User: What surface does this nanobody cover on its target, a YgiT-type zinc finger protein from Paenibacillus?

Target: MENFVPIKCFQCGAHNLLKVNWFYRDKDGTLISDKIPAYECQNCGEHTFTRESHAASEAAYKAYTEKSNMR

Starting nanobody: QVQLVESGGGPVEAGGSLRLSCAASGRTDSIFSVAWFRQAPGKEREFLSVLNWVDGSTSIADSVKGRFTMSRDPAKITVYLQMNGLKPEDTAVYYCAASSLFYASGSSGRGFFLDWGQGTQVTVSS

Predicted complex (target, then binder):
Amino acid sequence: MENFVPIKCFQCGAHNLLKVNWFYRDKDGTLISDKIPAYECQNCGEHTFTRESHAASEAAYKAYTEKSNMR
Amino acid sequence: QVQLVESGGGPVEAGGSLRLSCAASGRTDSIFSVAWFRQAPGKEREFLSVLNWVDGSTSIADSVKGRFTMSRDPAKITVYLQMNGLKPEDTAVYYCAASSLFYASGSSGRGFFLDWGQGTQVTVSS
Repeated sequence: MENFVPIKCFQCGAHNLLKVNWFYRDKDGTLISDKIPAYECQNCGEHTFTRESHAASEAAYKAYTEKSNMR
Repeated sequence: QVQLVESGGGPVEAGGSLRLSCAASGRTDSIFSVAWFRQAPGKEREFLSVLNWVDGSTSIADSVKGRFTMSRDPAKITVYLQMNGLKPEDTAVYYCAASSLFYASGSSGRGFFLDWGQGTQVTVSS
């Protein structure tokens, strides 16, 4: 239901967030996706993830594991 | 949605131990990271630890390293925080949180977590 845009950084409280494509990696550093939406604080560099971010990460991980199983 | 319920808090004397539990239900297949945070009165939520649900590995904040450990029971879809050597400054509400993302180290971590429990109070008396 709520897919809101964050207005301030959770870490430092600054109101200067930029929507970016976040590079989502597995534990071993292998790229899962280069298209996860996230909000990057332009003051401190912290990232905030929304419901949209989490939905994208679930889909990306599913695709990633299906490719890993192909032979 | 993931539902999280913390338990095991309560009063404890300084030097004592507690084990907190966080039971997950709902869309538990979406859980990739589970973390513990705490919030003392008048302070910001503080990151304590995170567990990678896929491989069970954990990371512990320096402020509590050596005293707190995180673990899981995958059959019960439950994580634990073992707290030893408790001090009055550990008095806080303790929260667990879940994410569909693997946790990226080097941040406070609050922005990674979408689903939160209601918290359990830990009170450490001197």

Advisor: It covers an aromatic patch of the target (Trp22, Tyr24, Phe49), a helix running from Arg51 to Tyr61, and nearby loops, mainly using CDR3. Numbering is sequential along each chain. All structures and binding effects here are computed estimates, untested by experiment.

User: What is the expected effect on binding of glutamate in place of the binder's Gly106, proline in place of Arg110 and asparagine in place of Gly111?

Advisor: Binding is predicted to diminish. Gly106 has no steady contact, but Arg110 grips target Phe10, and Gly111 pairs backbones with target Phe49. The mutant has no reliable pose, perhaps because losing glycines and adding proline restricts CDR3.

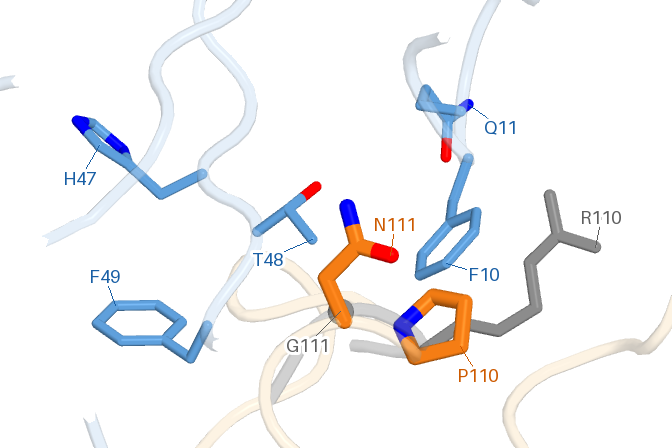
Asn111 and Pro110, overlaid on the earlier pose near target Phe10 and Phe49, with old side chains gray, new ones orange and target residues blue. These views use one predicted model apiece and draw its polar contacts as dashes; the discussion ignores those that don't recur across predictions.

User: Serine in place of Asn52 and threonine in place of the binder's Ser57 would impair recognition. True?

Advisor: True, recognition is predicted to suffer. Both CDR2 residues only graze target Lys27, so their contacts don't explain the loss.

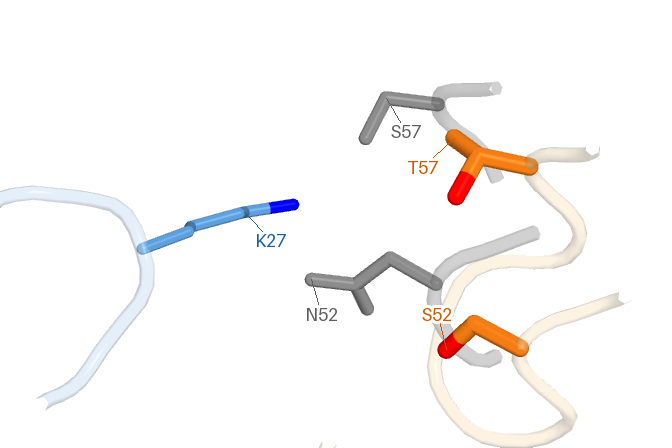
Ser52 and Thr57 near target Lys27.

User: How does a mutant with histidine in place of Arg110, arginine in place of Gly111 and arginine in place of Phe112 compare with the best design so far?

Advisor: It probably underperforms by a wide margin, and its placement is uncertain. Phe112 normally rests on target Trp22 and Phe49. Charged side chains may suit that aromatic patch poorly, and the neighboring contacts are also at risk.

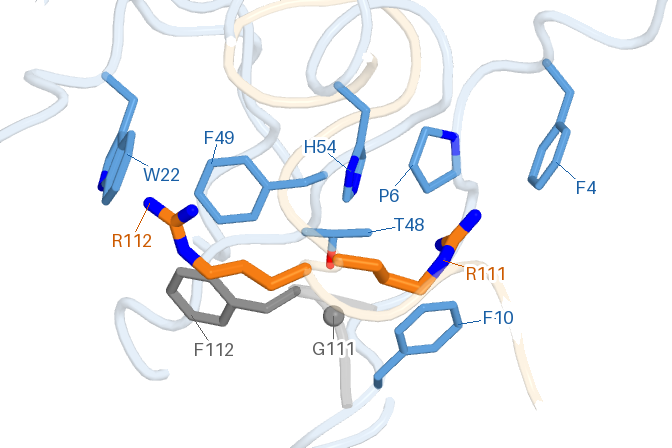
Arg111 and Arg112, overlaid on the earlier pose near target Trp22 and Phe49.

User: What should I expect from serine in place of Arg27 and serine in place of Asp55?

Advisor: Binding is predicted to be weaker. Arg27 forms a salt bridge with target Glu58, and Asp55 with target Lys27. Short, neutral serines can supply neither, which may be why no convincing pose emerges.

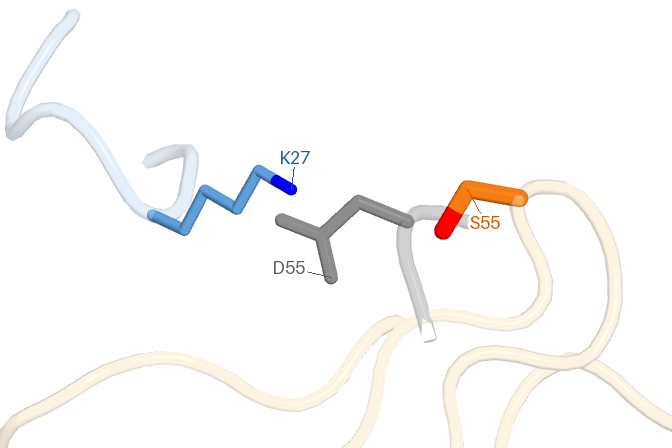
Ser55 near target Lys27.

User: Would alanine in place of Gly111 and tyrosine in place of Phe112 impair recognition?

Advisor: Yes, by prediction, and the pose becomes uncertain. An added methyl could hinder backbone pairing with target Phe49, or an added hydroxyl could fit badly beside target Trp22.

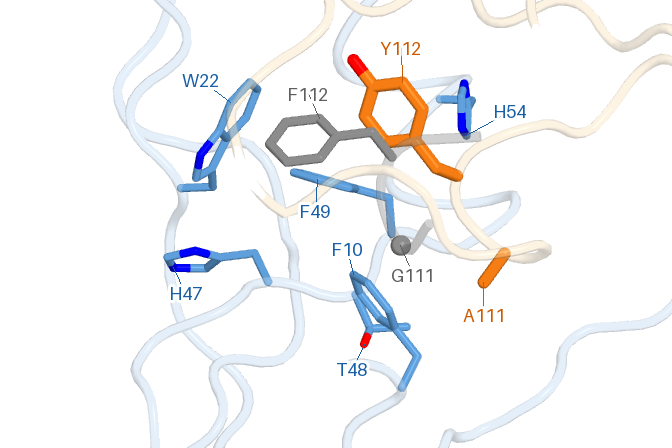
Ala111 and Tyr112 near target Trp22 and Phe49.

User: Evaluate aspartate in place of Phe32 and valine in place of Leu101.

Advisor: This probably falls far below the best design so far, with no dependable pose. Phe32 lies against target Tyr61, while Leu101 nestles among target Trp22, Tyr24, Phe49, His54 and Ser57. Aspartate brings charge to a nonpolar contact, and valine may be too short.

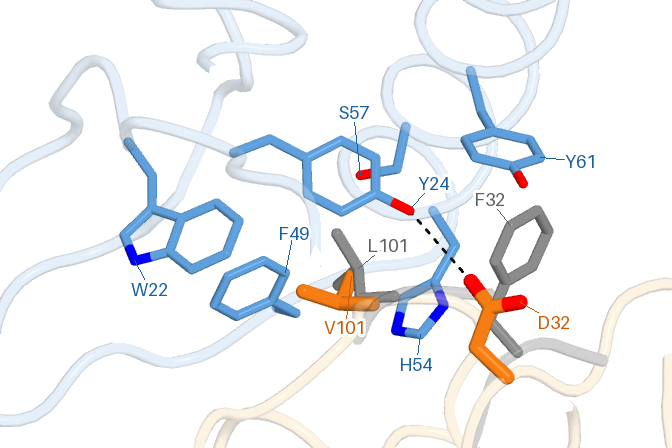
Asp32 and Val101 near target Tyr24, Phe49 and Tyr61.

User: What is the likely outcome of tryptophan in place of Phe32 and threonine in place of Ser99?

Advisor: Binding is expected to be much weaker. Ser99 only brushes target His54, and Phe32 meets target Tyr61. Either larger side chain might crowd the interface, but no trustworthy pose shows how.

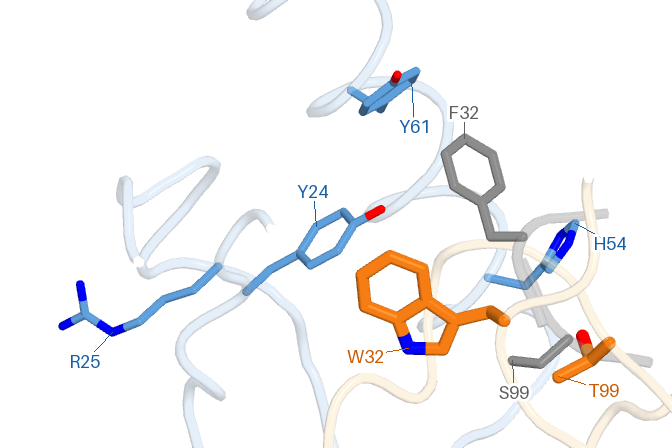
Trp32 and Thr99 near target His54 and Tyr61.

User: Leucine in place of Phe32, proline in place of Phe102 and valine in place of Ser107 would impair recognition. True?

Advisor: True in the prediction, which leaves the pose unresolved. Phe102 hydrogen-bonds through its backbone to target Tyr24, and proline, lacking an amide hydrogen, could disrupt that. Phe32's contact with target Tyr61 may also suffer, whereas Ser107 hardly reaches target Glu46.

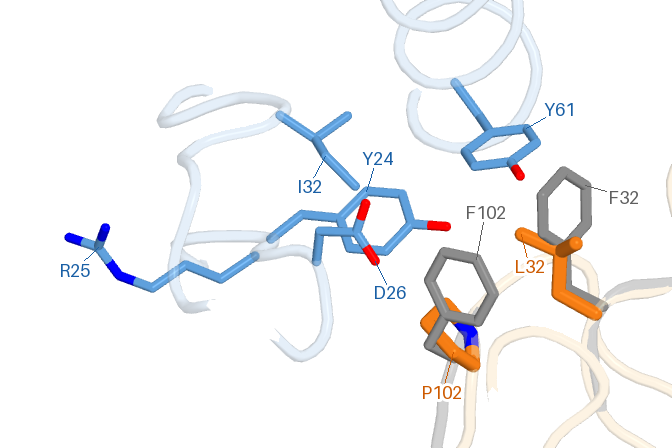
Leu32 and Pro102 near target Tyr24 and Tyr61.

User: How do histidine in place of Phe102 and proline in place of Ser108 compare?

Advisor: They probably underperform the best design so far, without a clear pose. Histidine is more polar than the ring lying against target Tyr24, Ile32 and Tyr61. Proline may forfeit Ser108's hydrogen bonds to target Gln11 and Glu46.

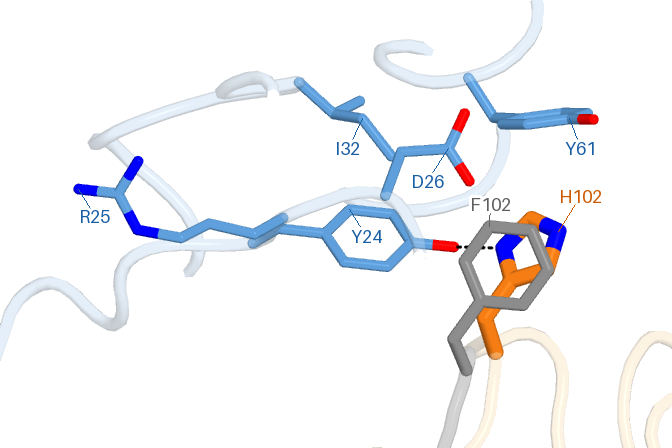
His102 near target Tyr24, Ile32 and Tyr61.

User: What is expected from asparagine in place of Arg27, arginine in place of Phe102 and asparagine in place of Gly111?

Advisor: The prediction is diminished binding. The mutant gives up the salt bridge to target Glu58, charges a largely nonpolar contact and alters the glycine beside target Phe49. Any of these could explain its uncertain placement.

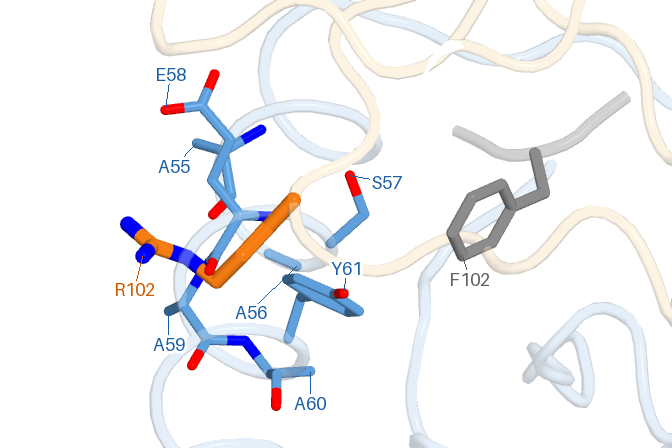
Arg102, overlaid on the earlier pose near target Ser57, Glu58 and Tyr61.

User: Would tyrosine in place of Arg27 and tyrosine in place of Gly106 impair recognition?

Advisor: Yes, the prediction is poorer, with no firm pose. Tyrosine cannot replace the charge facing target Glu58. Gly106 has no steady contact, though its flexibility might matter.

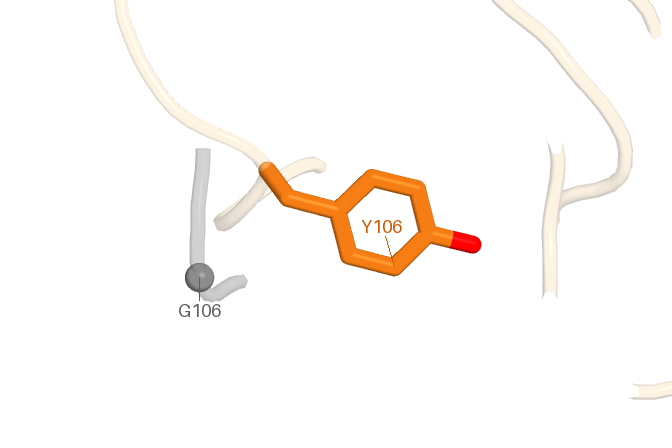
Tyr106, with no target residue close enough to draw.

User: Evaluate leucine in place of Phe102, tyrosine in place of Ala104 and glycine in place of Ser105.

Advisor: This probably outperforms the starting nanobody, and becomes the best design so far. Leu102 keeps the backbone bond to target Tyr24 and the packing on Tyr24 and Tyr61, but loses target Asp26 and Ile32. Whereas Ala104 touched target Trp22, Tyr104 lies against target Asp26 and Lys27, hydrogen-bonding to the former and to the latter's backbone. Position 105 still makes no steady contact.

Elsewhere, the binder's Val54 gains target Tyr61, Ser100 releases target Glu58, and Asp55 stops packing on target Lys27. Tyrosine's reach and hydroxyl plausibly suit this polar loop, though the three replacements can't be credited separately.

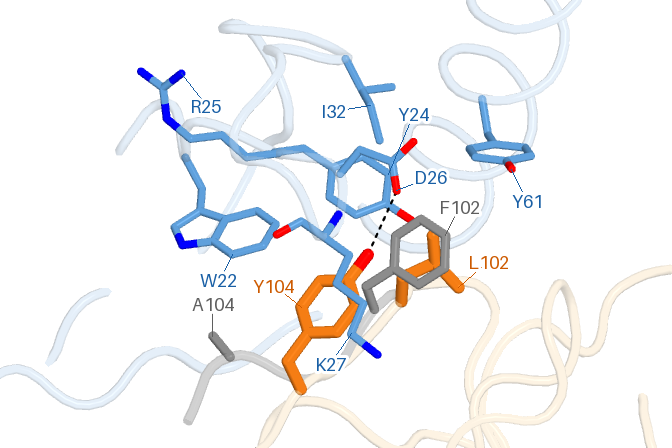
Leu102 and Tyr104 near target Tyr24, Asp26, Lys27 and Tyr61.

User: On that design, what is expected from arginine in place of Ser108, glutamine in place of Leu114 and arginine in place of Asp115?

Advisor: Predicted binding drops sharply, with no reliable pose. Ser108 hydrogen-bonds to target Gln11 and Glu46, and Leu114 rests on target Thr50, Arg51 and His54. Glutamine may weaken that packing, while Arg115 could repel target Arg51, which Asp115 just grazes.

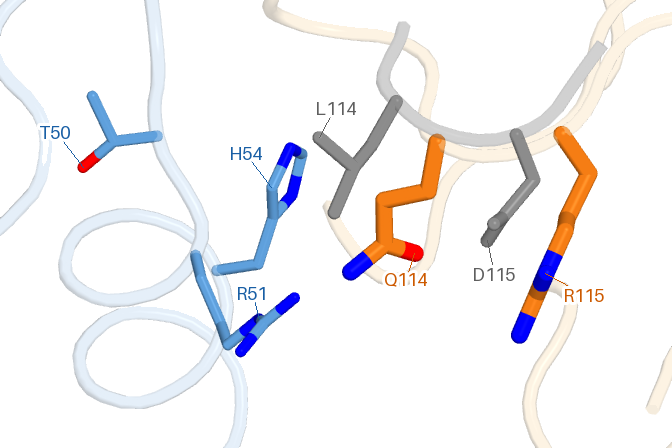
Gln114 and Arg115 near target Thr50, Arg51 and His54.

User: Arginine in place of Asn52 and leucine in place of Arg110 would impair recognition. True?

Advisor: Not true; recognition is predicted to improve, and both replacements carry forward. Leu110 packs on target Phe10 as Arg110 did, so a nonpolar side chain seems sufficient. Position 52 goes from no steady contact to a like charge near target Lys27, normally unfavorable. The contacts don't explain the gain.

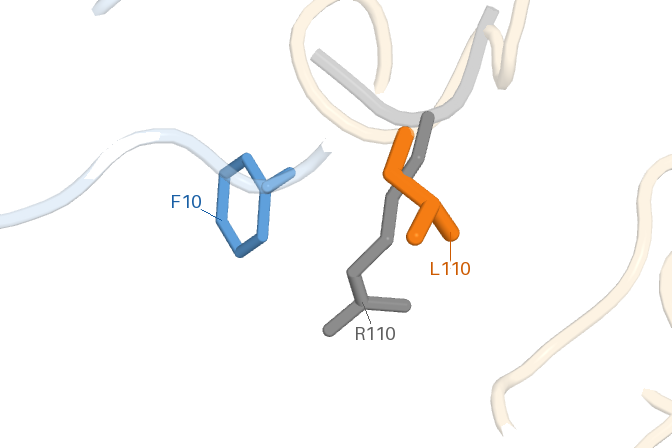
Leu110 beside target Phe10.

User: How do methionine in place of Phe32 and glutamate in place of Ser107 compare with the best design so far?

Advisor: They probably outperform it, and both are kept. Met32 preserves the packing on target Tyr61. Ser107 hydrogen-bonded to target Glu46; the longer Glu107 packs on target Glu46 and His47 and hydrogen-bonds to His47's side chain and backbone, perhaps outweighing repulsion from Glu46.

In the binder, Asp55 regains its salt bridge to target Lys27, and Arg52 no longer sits near that lysine. Val54 loses target Tyr61, and Phe112 loses a backbone bond to target His54. Neither replacement's share is isolated.

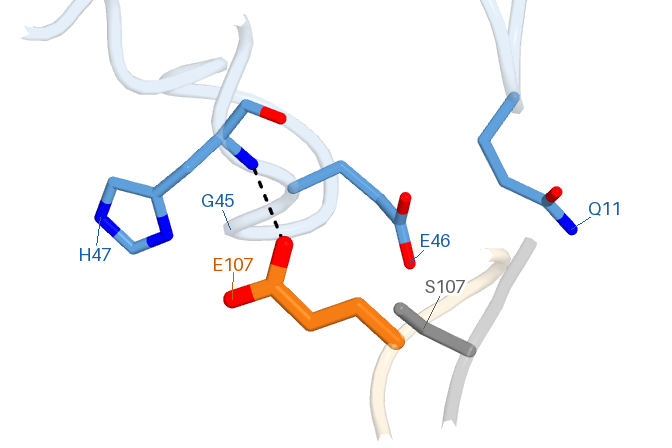
Glu107 near target Glu46 and His47.

User: What is the likely outcome of phenylalanine in place of Leu101, glycine in place of Ser108 and phenylalanine in place of Leu114?

Advisor: Binding is predicted to be far weaker, and the pose is doubtful. Both leucines lie against target His54 and its neighbors, where rings may be too bulky. Glycine also removes the hydroxyl that bonds to target Glu46.

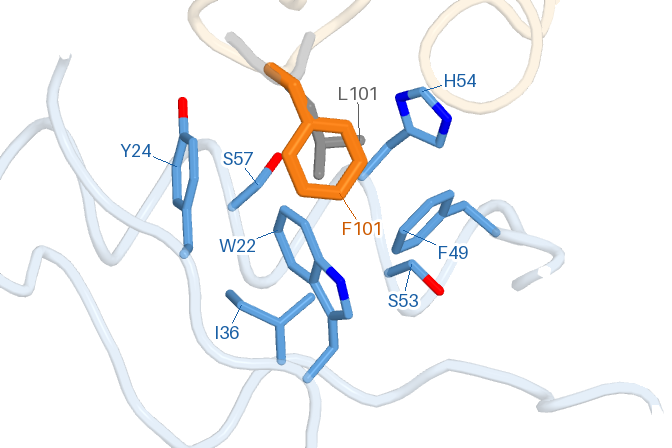
Phe101 near target Tyr24, Phe49 and His54.

User: Would lysine in place of Arg27 and histidine in place of Phe112 impair recognition?

Advisor: Yes, by prediction, although their contacts survive. Lys27 still pairs with target Glu58, and His112 still meets target Trp22 and Phe49. Tyr104 trades a hydrogen bond to target Arg25's backbone for one to target Asp26. Histidine may pack less favorably, or lysine pair less well, but the contacts don't settle it.

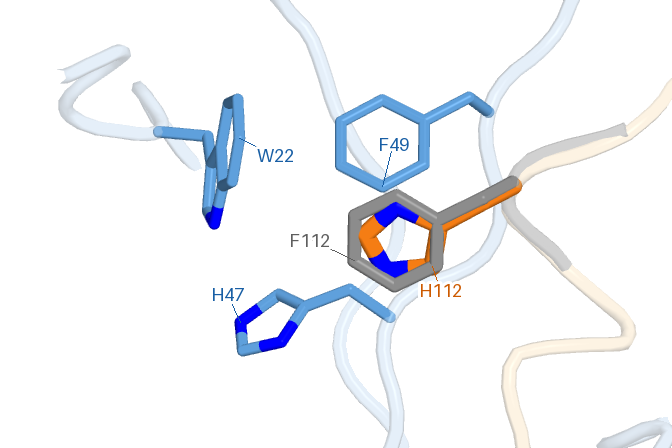
His112 near target Trp22 and Phe49.

User: Evaluate arginine in place of Ser99 and glutamine in place of Leu114.

Advisor: This probably falls well short of the best design so far, with no credible pose. Ser99 only skims target His54, and arginine might crowd that spot. Glutamine again makes the contact with target Thr50, Arg51 and His54 more polar.

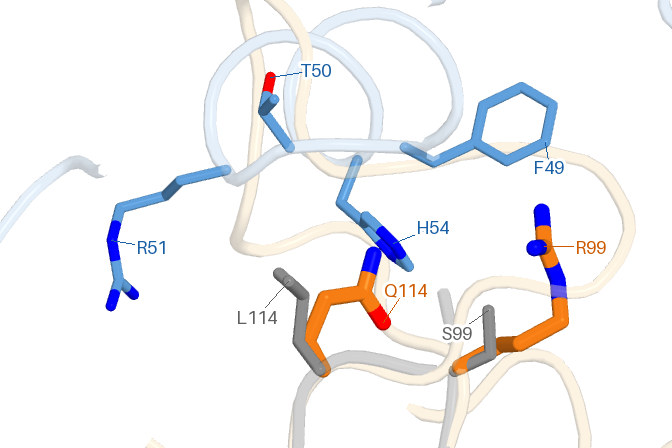
Arg99 and Gln114, overlaid on the earlier pose near target Arg51 and His54.

User: Which design is best overall, and what does this target want?

Advisor: The best carries Met32, Arg52, Leu102, Tyr104, Gly105, Glu107 and Leu110. It is predicted to bind far better than the start, with moderate confidence in its interface.

Final nanobody: QVQLVESGGGPVEAGGSLRLSCAASGRTDSIMSVAWFRQAPGKEREFLSVLRWVDGSTSIADSVKGRFTMSRDPAKITVYLQMNGLKPEDTAVYYCAASSLLYYGGESGLGFFLDWGQGTQVTVSS

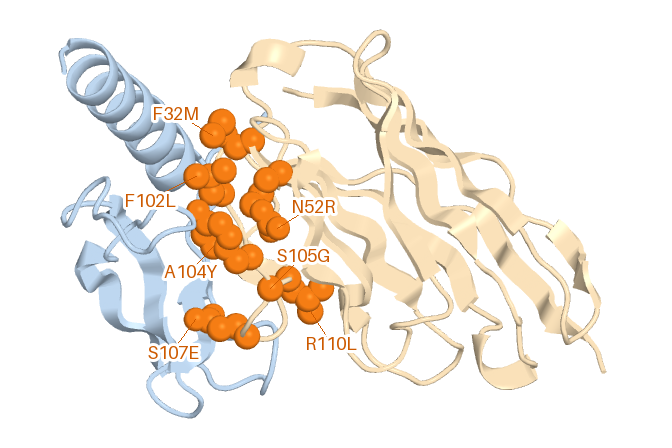
The whole final complex, with the target pale blue, the binder pale orange and changed side chains as orange spheres.

The predictions favor a nonpolar core on the target's aromatic patch and helix: leucines at binder positions 101, 102 and 114, Phe112 and Met32. Backbone hydrogen bonds from the binder's Ser100, Leu102 and Gly111 hold CDR3 against that surface.

Around it, they favor polar partners: binder Tyr104 for target Asp26 and Lys27, binder Glu107 and Ser108 for target His47 and Glu46, and salt bridges from binder Arg27 and Asp55 to target Glu58 and Lys27.

They disfavor charged or polar replacements in the core, resizing Leu101, enlarging Ser99, replacing Gly111 or Arg27, and prolines at CDR3 contacts. Because every mutant combines replacements, these preferences remain inferences.